The target is a DUF732 domain-containing protein from Mycobacteriaceae.

Its sequence: MFSRLTTASAIVAAALGSTLALSTGTATASPAQDEQFANILTQLDIPHESPEQAATLGNHICRLLAENGAAGPNPVPVVRGVVTTLTNGGLEKGQAVQVMRASAAIYCPQFGSVMGR

Our starting antibody Fv: VH: QVQLTESGPGLVAPSQSLSITCTVSGFSLTSYAVHWVRQPPGKGLEWLVVIWWSGKTAYNSALKSRLSISKDNSKSQVFLKMNSLQTDDTAMYYCARRNSMDYWGQGTTLTVSS VL: DIELTQSPATLSVTPGDSVSLSCRASQSVFEIFHWYQQKSHESPRLLIKYGSYPESGIPSRFSGSGSGTDFTLSINSVETEDFGMYFCQQSLFTPFTFGGGTKLEIK

Backbone model:
Amino acid sequence: MFSRLTTASAIVAAALGSTLALSTGTATASPAQDEQFANILTQLDIPHESPEQAATLGNHICRLLAENGAAGPNPVPVVRGVVTTLTNGGLEKGQAVQVMRASAAIYCPQFGSVMGR
Amino acid sequence: QVQLTESGPGLVAPSQSLSITCTVSGFSLTSYAVHWVRQPPGKGLEWLVVIWWSGKTAYNSALKSRLSISKDNSKSQVFLKMNSLQTDDTAMYYCARRNSMDYWGQGTTLTVSS
Amino acid sequence: DIELTQSPATLSVTPGDSVSLSCRASQSVFEIFHWYQQKSHESPRLLIKYGSYPESGIPSRFSGSGSGTDFTLSINSVETEDFGMYFCQQSLFTPFTFGGGTKLEIK
């Protein structure tokens, strides 16, 4: 599943804190966003082969949030369900929570507010 | 079961260079990062360097000019090289797995003395 | 570099007391932050990862809280095997700095 990586160490703070200045939820994801997300996966101990492969995980998490109603009136069960899906896929709970938050911050910022509560 | 074991020369003269080896078992170096951390006697922990599953590395910037890390995936070994040793490099040297450092070796002591 | 400041430097307590150890980061590390225990003559042991998630096998009396810059390790009803050093660490920004440590010692 996981394999080779790129890494940087400073990106999670930028992705989680400063990406709020960016406007889009679906972006034609830029290579820079994919590299940013890949570096976050590195910091979370989640192996990946390339920024492109890392991005497929982020977009999949965003699809799970959207399809299960994270924008709706009761987002808590949806967020928990995504965490459970990730832990069933082999992540530890701490990894799953953090990668879900990073996915939202980079690829679907409309869900960012439901992560922090 | 996951195990990391450090080995090194023990005693080295100032200005020399050395290698310290971390031998791992119970996991693959192609799937996990390995870090080096040191602890001078009676002092705290200092992070030195990491090598990730892909072979990518990151260094403590204060020590970067003197450190290098490499690995041999097929031998399950990670190598720390350190140049221009000084007496204040005397410490216990640990290797640890993952950024959350869930497994540590027992450590190997490096003493830098004339 | 992110500086991690642990306080207090030393806690002297009687077994059965409840204690809190503090760690403050010089800038936000979100929850990419871990706690370790080190007993005399032993390697460090991971206690709490990602701010609040106990490592497998860690007694339930240990808990972590905090996010951003302020983090707390709580030990509810300290036991005799808990005495030793406690270190915090962030793993968001290289260098992945450790705090200076808190010594938990018997009163």

Every structure and every effect on binding here is computed rather than measured.

We begin with tyrosine in place of both L:Ile32 and L:Lys49, and the variant is predicted to bind more loosely than the start. H: and L: mark the heavy and light chains, each numbered sequentially; target residues have no prefix. L:Ile32, in CDR-L1, rests against Leu44, while the framework residue L:Lys49 forms a salt bridge with Glu92. With the bulky rings in, the antibody cannot be placed reliably, and we cannot say which edit is responsible. The start remains the template, our best design so far.

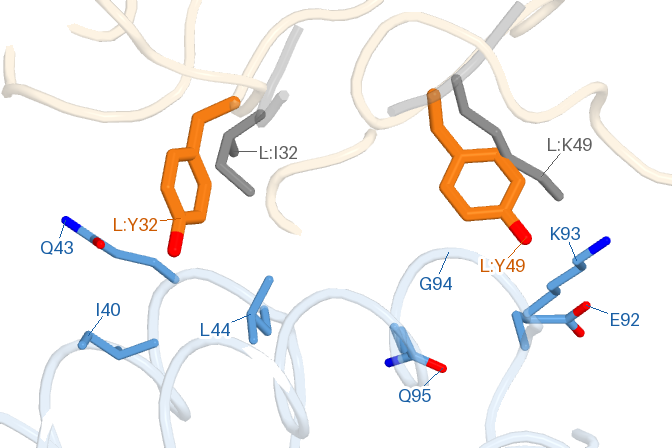
Tyrosine in place of L:Ile32 and L:Lys49, near Leu44 and Glu92, with old side chains gray, new ones orange and target residues blue. In every panel, a dashed line is a polar contact in that particular model; the discussion ignores those that don't recur across predictions.

Next, glycine in place of H:Ser54, with tyrosine in place of L:Phe93, is predicted to be favorable for binding. Position H:54, in CDR-H2, makes no lasting contact either way. In CDR-L3, the phenylalanine only grazes Ser9, whereas the tyrosine packs against it, perhaps because a more polar ring suits a serine neighbor. The antibody shifts, and H:Arg98 gives up its salt bridge to Asp45. We cannot divide the credit, and both edits enter the template.

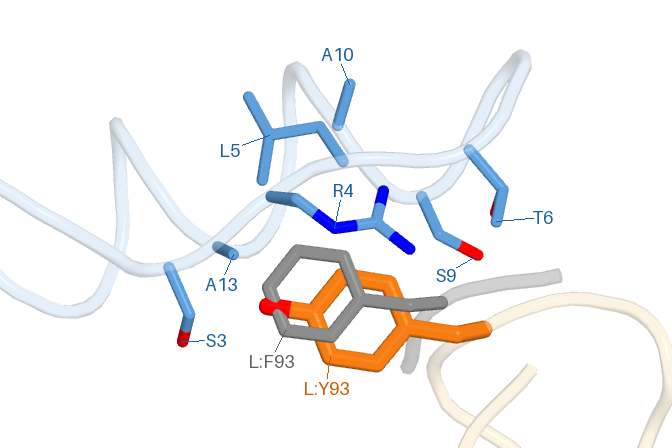
Tyrosine in place of L:Phe93, with Ser9 and its neighbors.

With isoleucine in place of L:Tyr53 and glutamate in place of L:Thr94, computed affinity declines. The tyrosine, in CDR-L2, lies across Lys93 and Gly94, but isoleucine reaches only Lys93. Neither residue at L:94, in CDR-L3, holds a contact. As the pose moves, H:Lys56 gains a hydrogen bond to Asn39, while H:Arg98 loses its bond to Gln95 and L:Phe30 leaves Leu16. Uncovering Gly94 may be part of the cost. We keep neither edit.

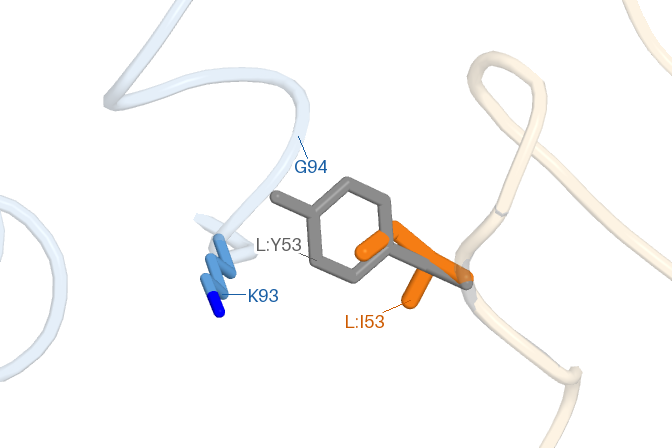
Isoleucine in place of L:Tyr53, by Lys93 and Gly94, with the old binder overlaid on the new pose.

Now take glutamine in place of L:Tyr50, again with glutamate in place of L:Thr94. This binder is expected to be far looser than the template. L:Tyr50, in CDR-L2, hydrogen-bonds to the Leu44 backbone and sits against Gly94 and Gln95. Glutamine merely brushes Leu44, and the glutamate still finds no steady partner. Heavy-chain hydrogen bonds to His48 and Gln95 also go. A flexible amide plausibly covers this surface poorly, though the pairing clouds that reading. The template stands.

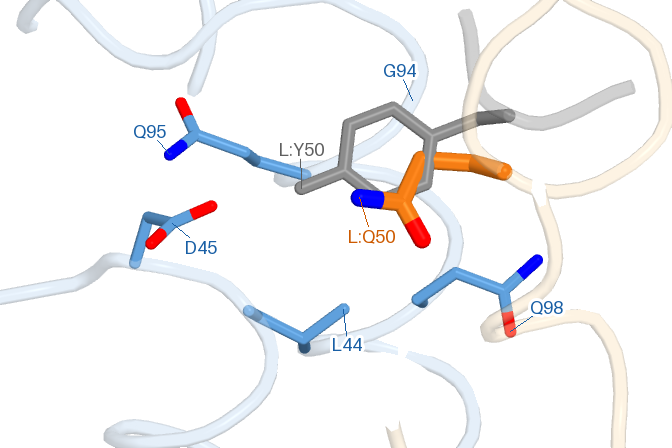
Glutamine in place of L:Tyr50, with Leu44, Gly94 and Gln95.

Tyrosine in place of H:Trp52, together with leucine in place of L:Tyr50, is modelled as neutral for binding. In CDR-H2, the new ring leans on Thr42 as tryptophan does. Leucine gives up the hydrogen bond but lies against Leu44 and Gly94. Elsewhere, H:Arg98 regains its bridge to Asp45 and H:Ser100 adds a hydrogen bond to it, while H:Asn99 releases the backbone of Thr42 and Gln43. Gains and losses may cancel, and the template is unchanged.

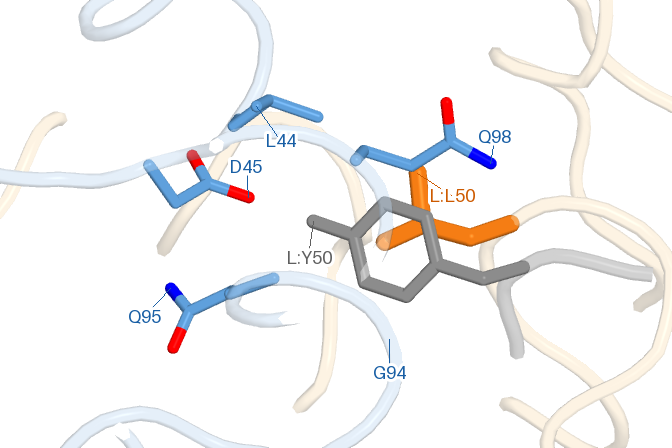
Leucine in place of L:Tyr50, with Leu44, Gly94 and Gln95.

With tyrosine in place of H:Trp53 and aspartate in place of L:Glu31, affinity falls sharply in silico. The CDR-H2 tryptophan spreads over Thr42, Asp45, Ile46 and Pro47 and hydrogen-bonds to the His48 backbone. The CDR-L1 glutamate bonds to Gln98 and pairs with Arg101. Both replacements keep the chemical class but are smaller, which may matter, although there is no trustworthy pose to check. Both are dropped.

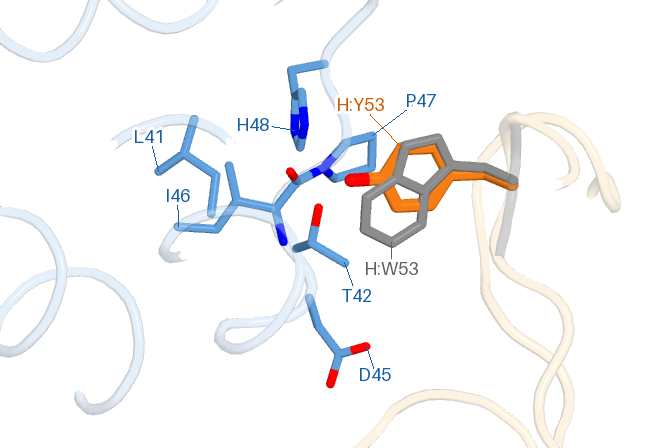
Tyrosine in place of H:Trp53, overlaid on the earlier pose, near Thr42, Pro47 and His48.

The next step puts glycine in place of L:Lys49 and leucine in place of L:Phe96, giving a binder predicted to be tighter than the template. Glycine forfeits the packing and salt bridge with Glu92, and position L:96, in CDR-L3, only skims Gln43 before and after. The gains lie elsewhere: H:Arg98 bridges to Asp45 again, and L:Tyr50 settles against Leu44 and Gln98. Smaller side chains may let the antibody seat itself better. Both edits go forward.

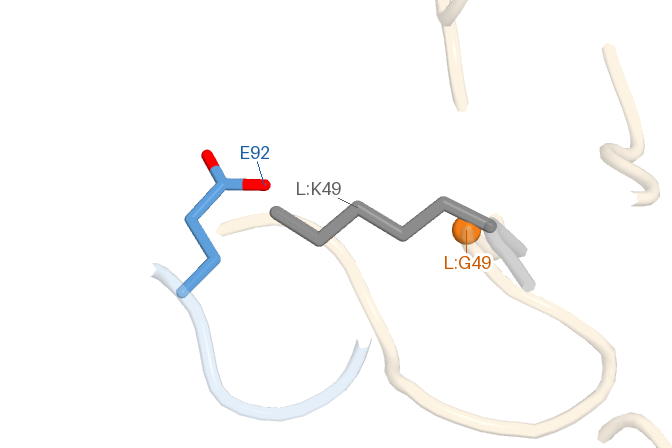
Glycine in place of L:Lys49, with Glu92.

Glutamine in place of L:Tyr53, on its own, is predicted to be strongly unfavorable. The ring that covers Lys93 and Gly94 is gone, and no dependable pose emerges. Glycine leaves a helix backbone exposed, so a flat aromatic face probably suits this spot, which also fits the isoleucine result. The tyrosine stays.

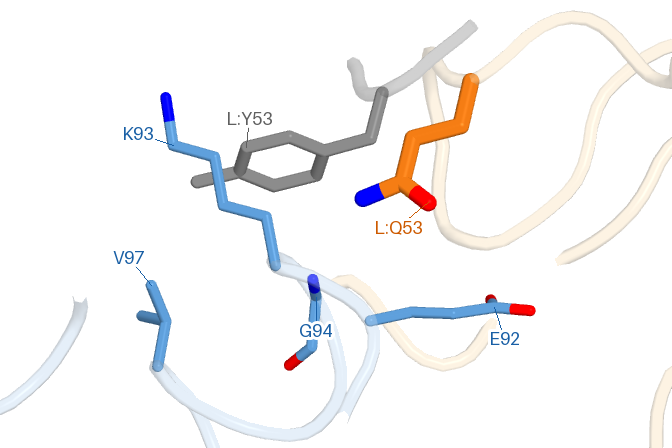
Glutamine in place of L:Tyr53, near Lys93 and Gly94.

With isoleucine in place of H:Asn99, in CDR-H3, computed affinity drops steeply. The asparagine side chain hydrogen-bonds to the backbone of Thr42 and Gln43. Isoleucine presses on Gln43 and Asp45 and keeps the main-chain bond to Asp45, but its side chain cannot hydrogen-bond. The shifted pose also costs contacts at H:Trp53, H:Ser100 and L:Tyr50. Nonpolar packing seems a poor substitute here, and we discard the edit.

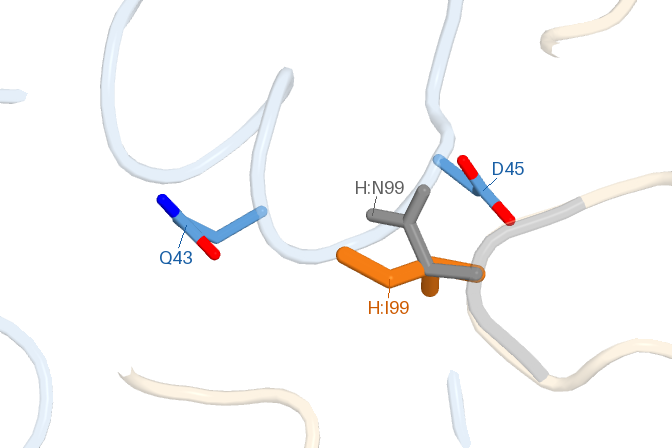
Isoleucine in place of H:Asn99, by Gln43 and Asp45, with the old binder overlaid on the new pose.

Leucine in place of H:Asn99, plus isoleucine in place of L:Leu92, gives a binder expected to be much looser than the template. L:Leu92, in CDR-L3, bonds to Gln43 through its backbone. The variant's placement is too uncertain to read. Losing the asparagine amide is a plausible cause, but the light-chain edit may contribute. Neither is kept.

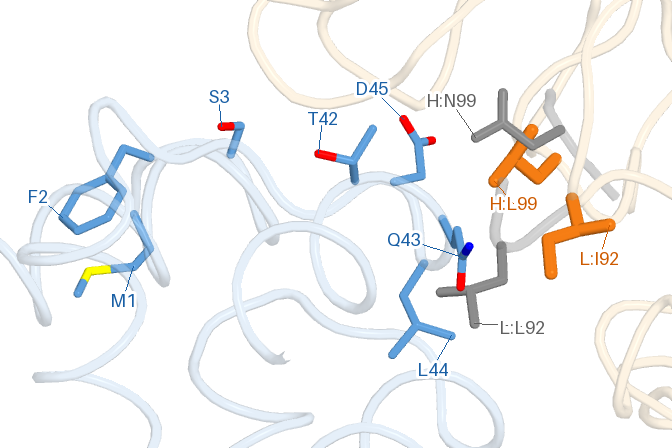
Leucine in place of H:Asn99 and isoleucine in place of L:Leu92, with Thr42, Gln43 and Asp45.

Histidine in place of H:Arg98, with methionine in place of L:Tyr50, is modelled as highly unfavorable. The CDR-H3 arginine bridges Asp45 and Glu92 and bonds to Gln95, while the tyrosine spans Leu44, Gly94, Gln95 and Gln98. Histidine is shorter and mostly uncharged, and methionine has neither ring nor hydroxyl. Either loss could matter, and no credible pose helps us choose. We return to the template.

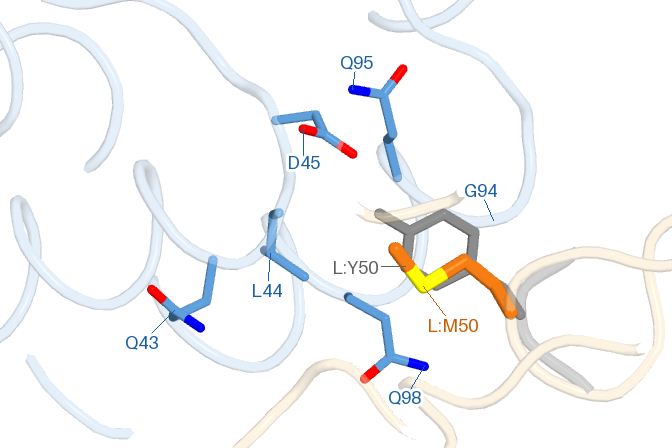
Methionine in place of L:Tyr50, overlaid on the earlier pose, near Leu44, Gly94 and Gln98.

With threonine in place of H:Asn99, affinity declines in silico. Threonine keeps the main-chain bond to Asp45 and adds a side-chain bond to it, but no longer engages the backbone of Thr42 and Gln43. Its hydroxyl may explain why it costs less than isoleucine, and its shorter reach why it still trails asparagine. The edit is set aside.

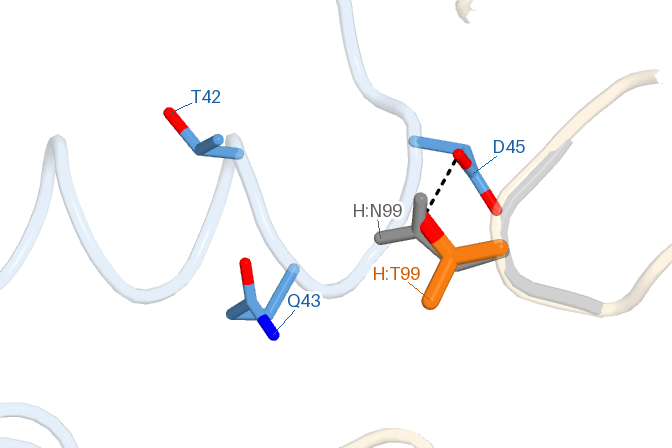
Threonine in place of H:Asn99, by Thr42, Gln43 and Asp45, with the old binder overlaid on the new pose.

Next door, asparagine in place of H:Ser100 gives a binder predicted to be tighter than the template. Serine bonds to Asp45 through its backbone, whereas asparagine only brushes Asp45 and Glu92, so the local contacts do not explain the gain. It may come from the shift in pose: H:Trp52 now meets Gln43 and H:Lys56 bonds to Asn39, although H:Arg98 loses its bridge to Asp45. This edit joins the template.

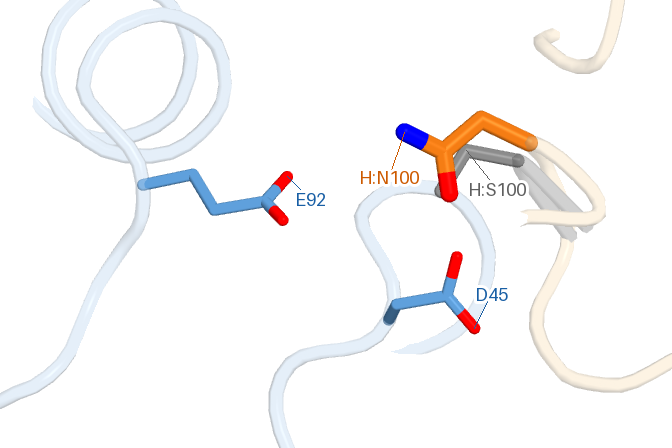
Asparagine in place of H:Ser100, with Asp45 and Glu92.

Aspartate in place of H:Asn99, with arginine in place of L:Tyr53, is expected to be very unfavorable for binding. No reliable pose emerges, so we can only infer why. Aspartate cannot donate asparagine's hydrogen bonds to the Thr42 and Gln43 backbone, and it would put a negative charge beside Asp45. Arginine would trade the ring over Gly94 for a positive charge beside Lys93. Either could be to blame, and neither goes forward.

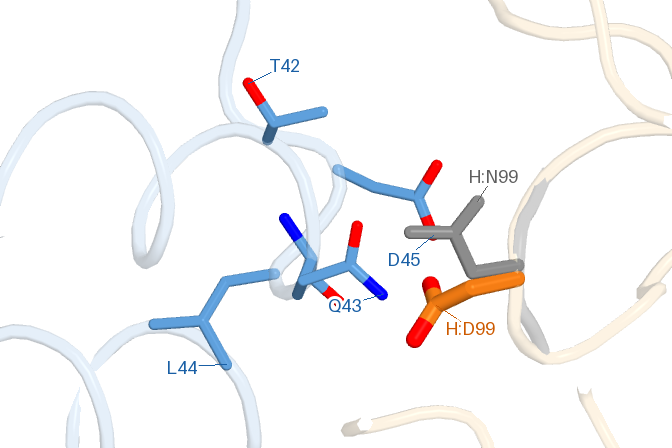
Aspartate in place of H:Asn99, overlaid on the earlier pose, near Thr42, Gln43 and Asp45.

With isoleucine in place of L:Tyr50, computed affinity falls far below the template's. Of the tyrosine's broad footprint, only the Gly94 contact survives. The recent heavy-chain contacts with Gln43 and Asn39 disappear, L:Ile32 leaves Leu44, and restored bonds to Asp45 do not compensate. Leucine, tolerated earlier alongside another edit, packs against Leu44 as well as Gly94, so spanning that gap may be what counts. We keep the tyrosine.

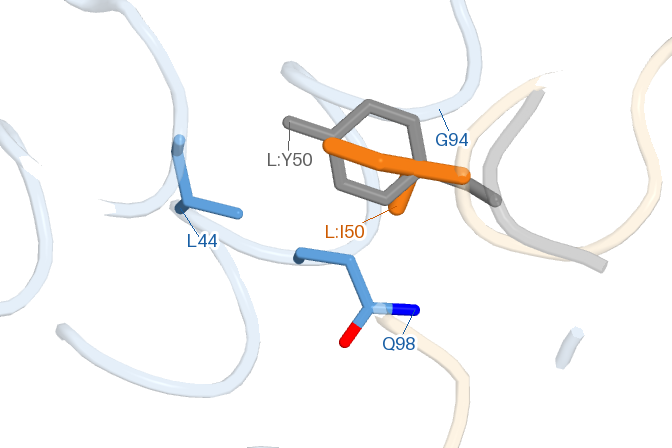
Isoleucine in place of L:Tyr50, by Leu44, Gly94 and Gln98, with the old binder overlaid on the new pose.

Our best design therefore carries glycine in place of H:Ser54 and L:Lys49, asparagine in place of H:Ser100, tyrosine in place of L:Phe93 and leucine in place of L:Phe96. It is predicted to bind far better than the start, with a confidently modelled interface.

Its sequence: VH: QVQLTESGPGLVAPSQSLSITCTVSGFSLTSYAVHWVRQPPGKGLEWLVVIWWGGKTAYNSALKSRLSISKDNSKSQVFLKMNSLQTDDTAMYYCARRNNMDYWGQGTTLTVSS VL: DIELTQSPATLSVTPGDSVSLSCRASQSVFEIFHWYQQKSHESPRLLIGYGSYPESGIPSRFSGSGSGTDFTLSINSVETEDFGMYFCQQSLYTPLTFGGGTKLEIK

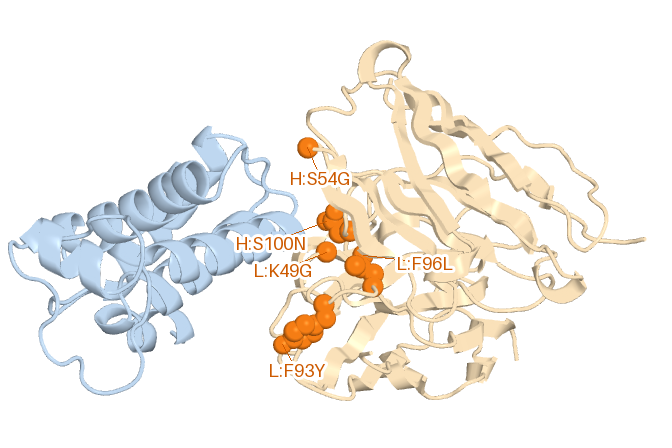
The final complex, with the target pale blue, the binder pale orange and the side chains that differ from the start as orange spheres.

So what does this target want? Along Thr42 to His48, the predictions favor a neutral amide, H:Asn99, bonding to the target's backbone, with a broad tryptophan at H:53 and an aromatic ring at H:52. Over the helix at Gly94, they favor two flat rings: L:Tyr53, and L:Tyr50, which also reaches Leu44. Long, complementary charges complete the site, H:Arg98 facing Glu92 and L:Glu31 facing Arg101, though these, like the tryptophans, are edited only in paired steps.

Not every salt bridge needs keeping: the predictions favor smaller side chains at L:49 and L:96, taken together, even at the cost of one. They also prefer asparagine to serine at H:100. What they tell us to avoid is a nonpolar, acidic or shorter side chain at H:99, the loss of the ring at L:53, and anything at L:50 that fails to span Leu44 and Gly94.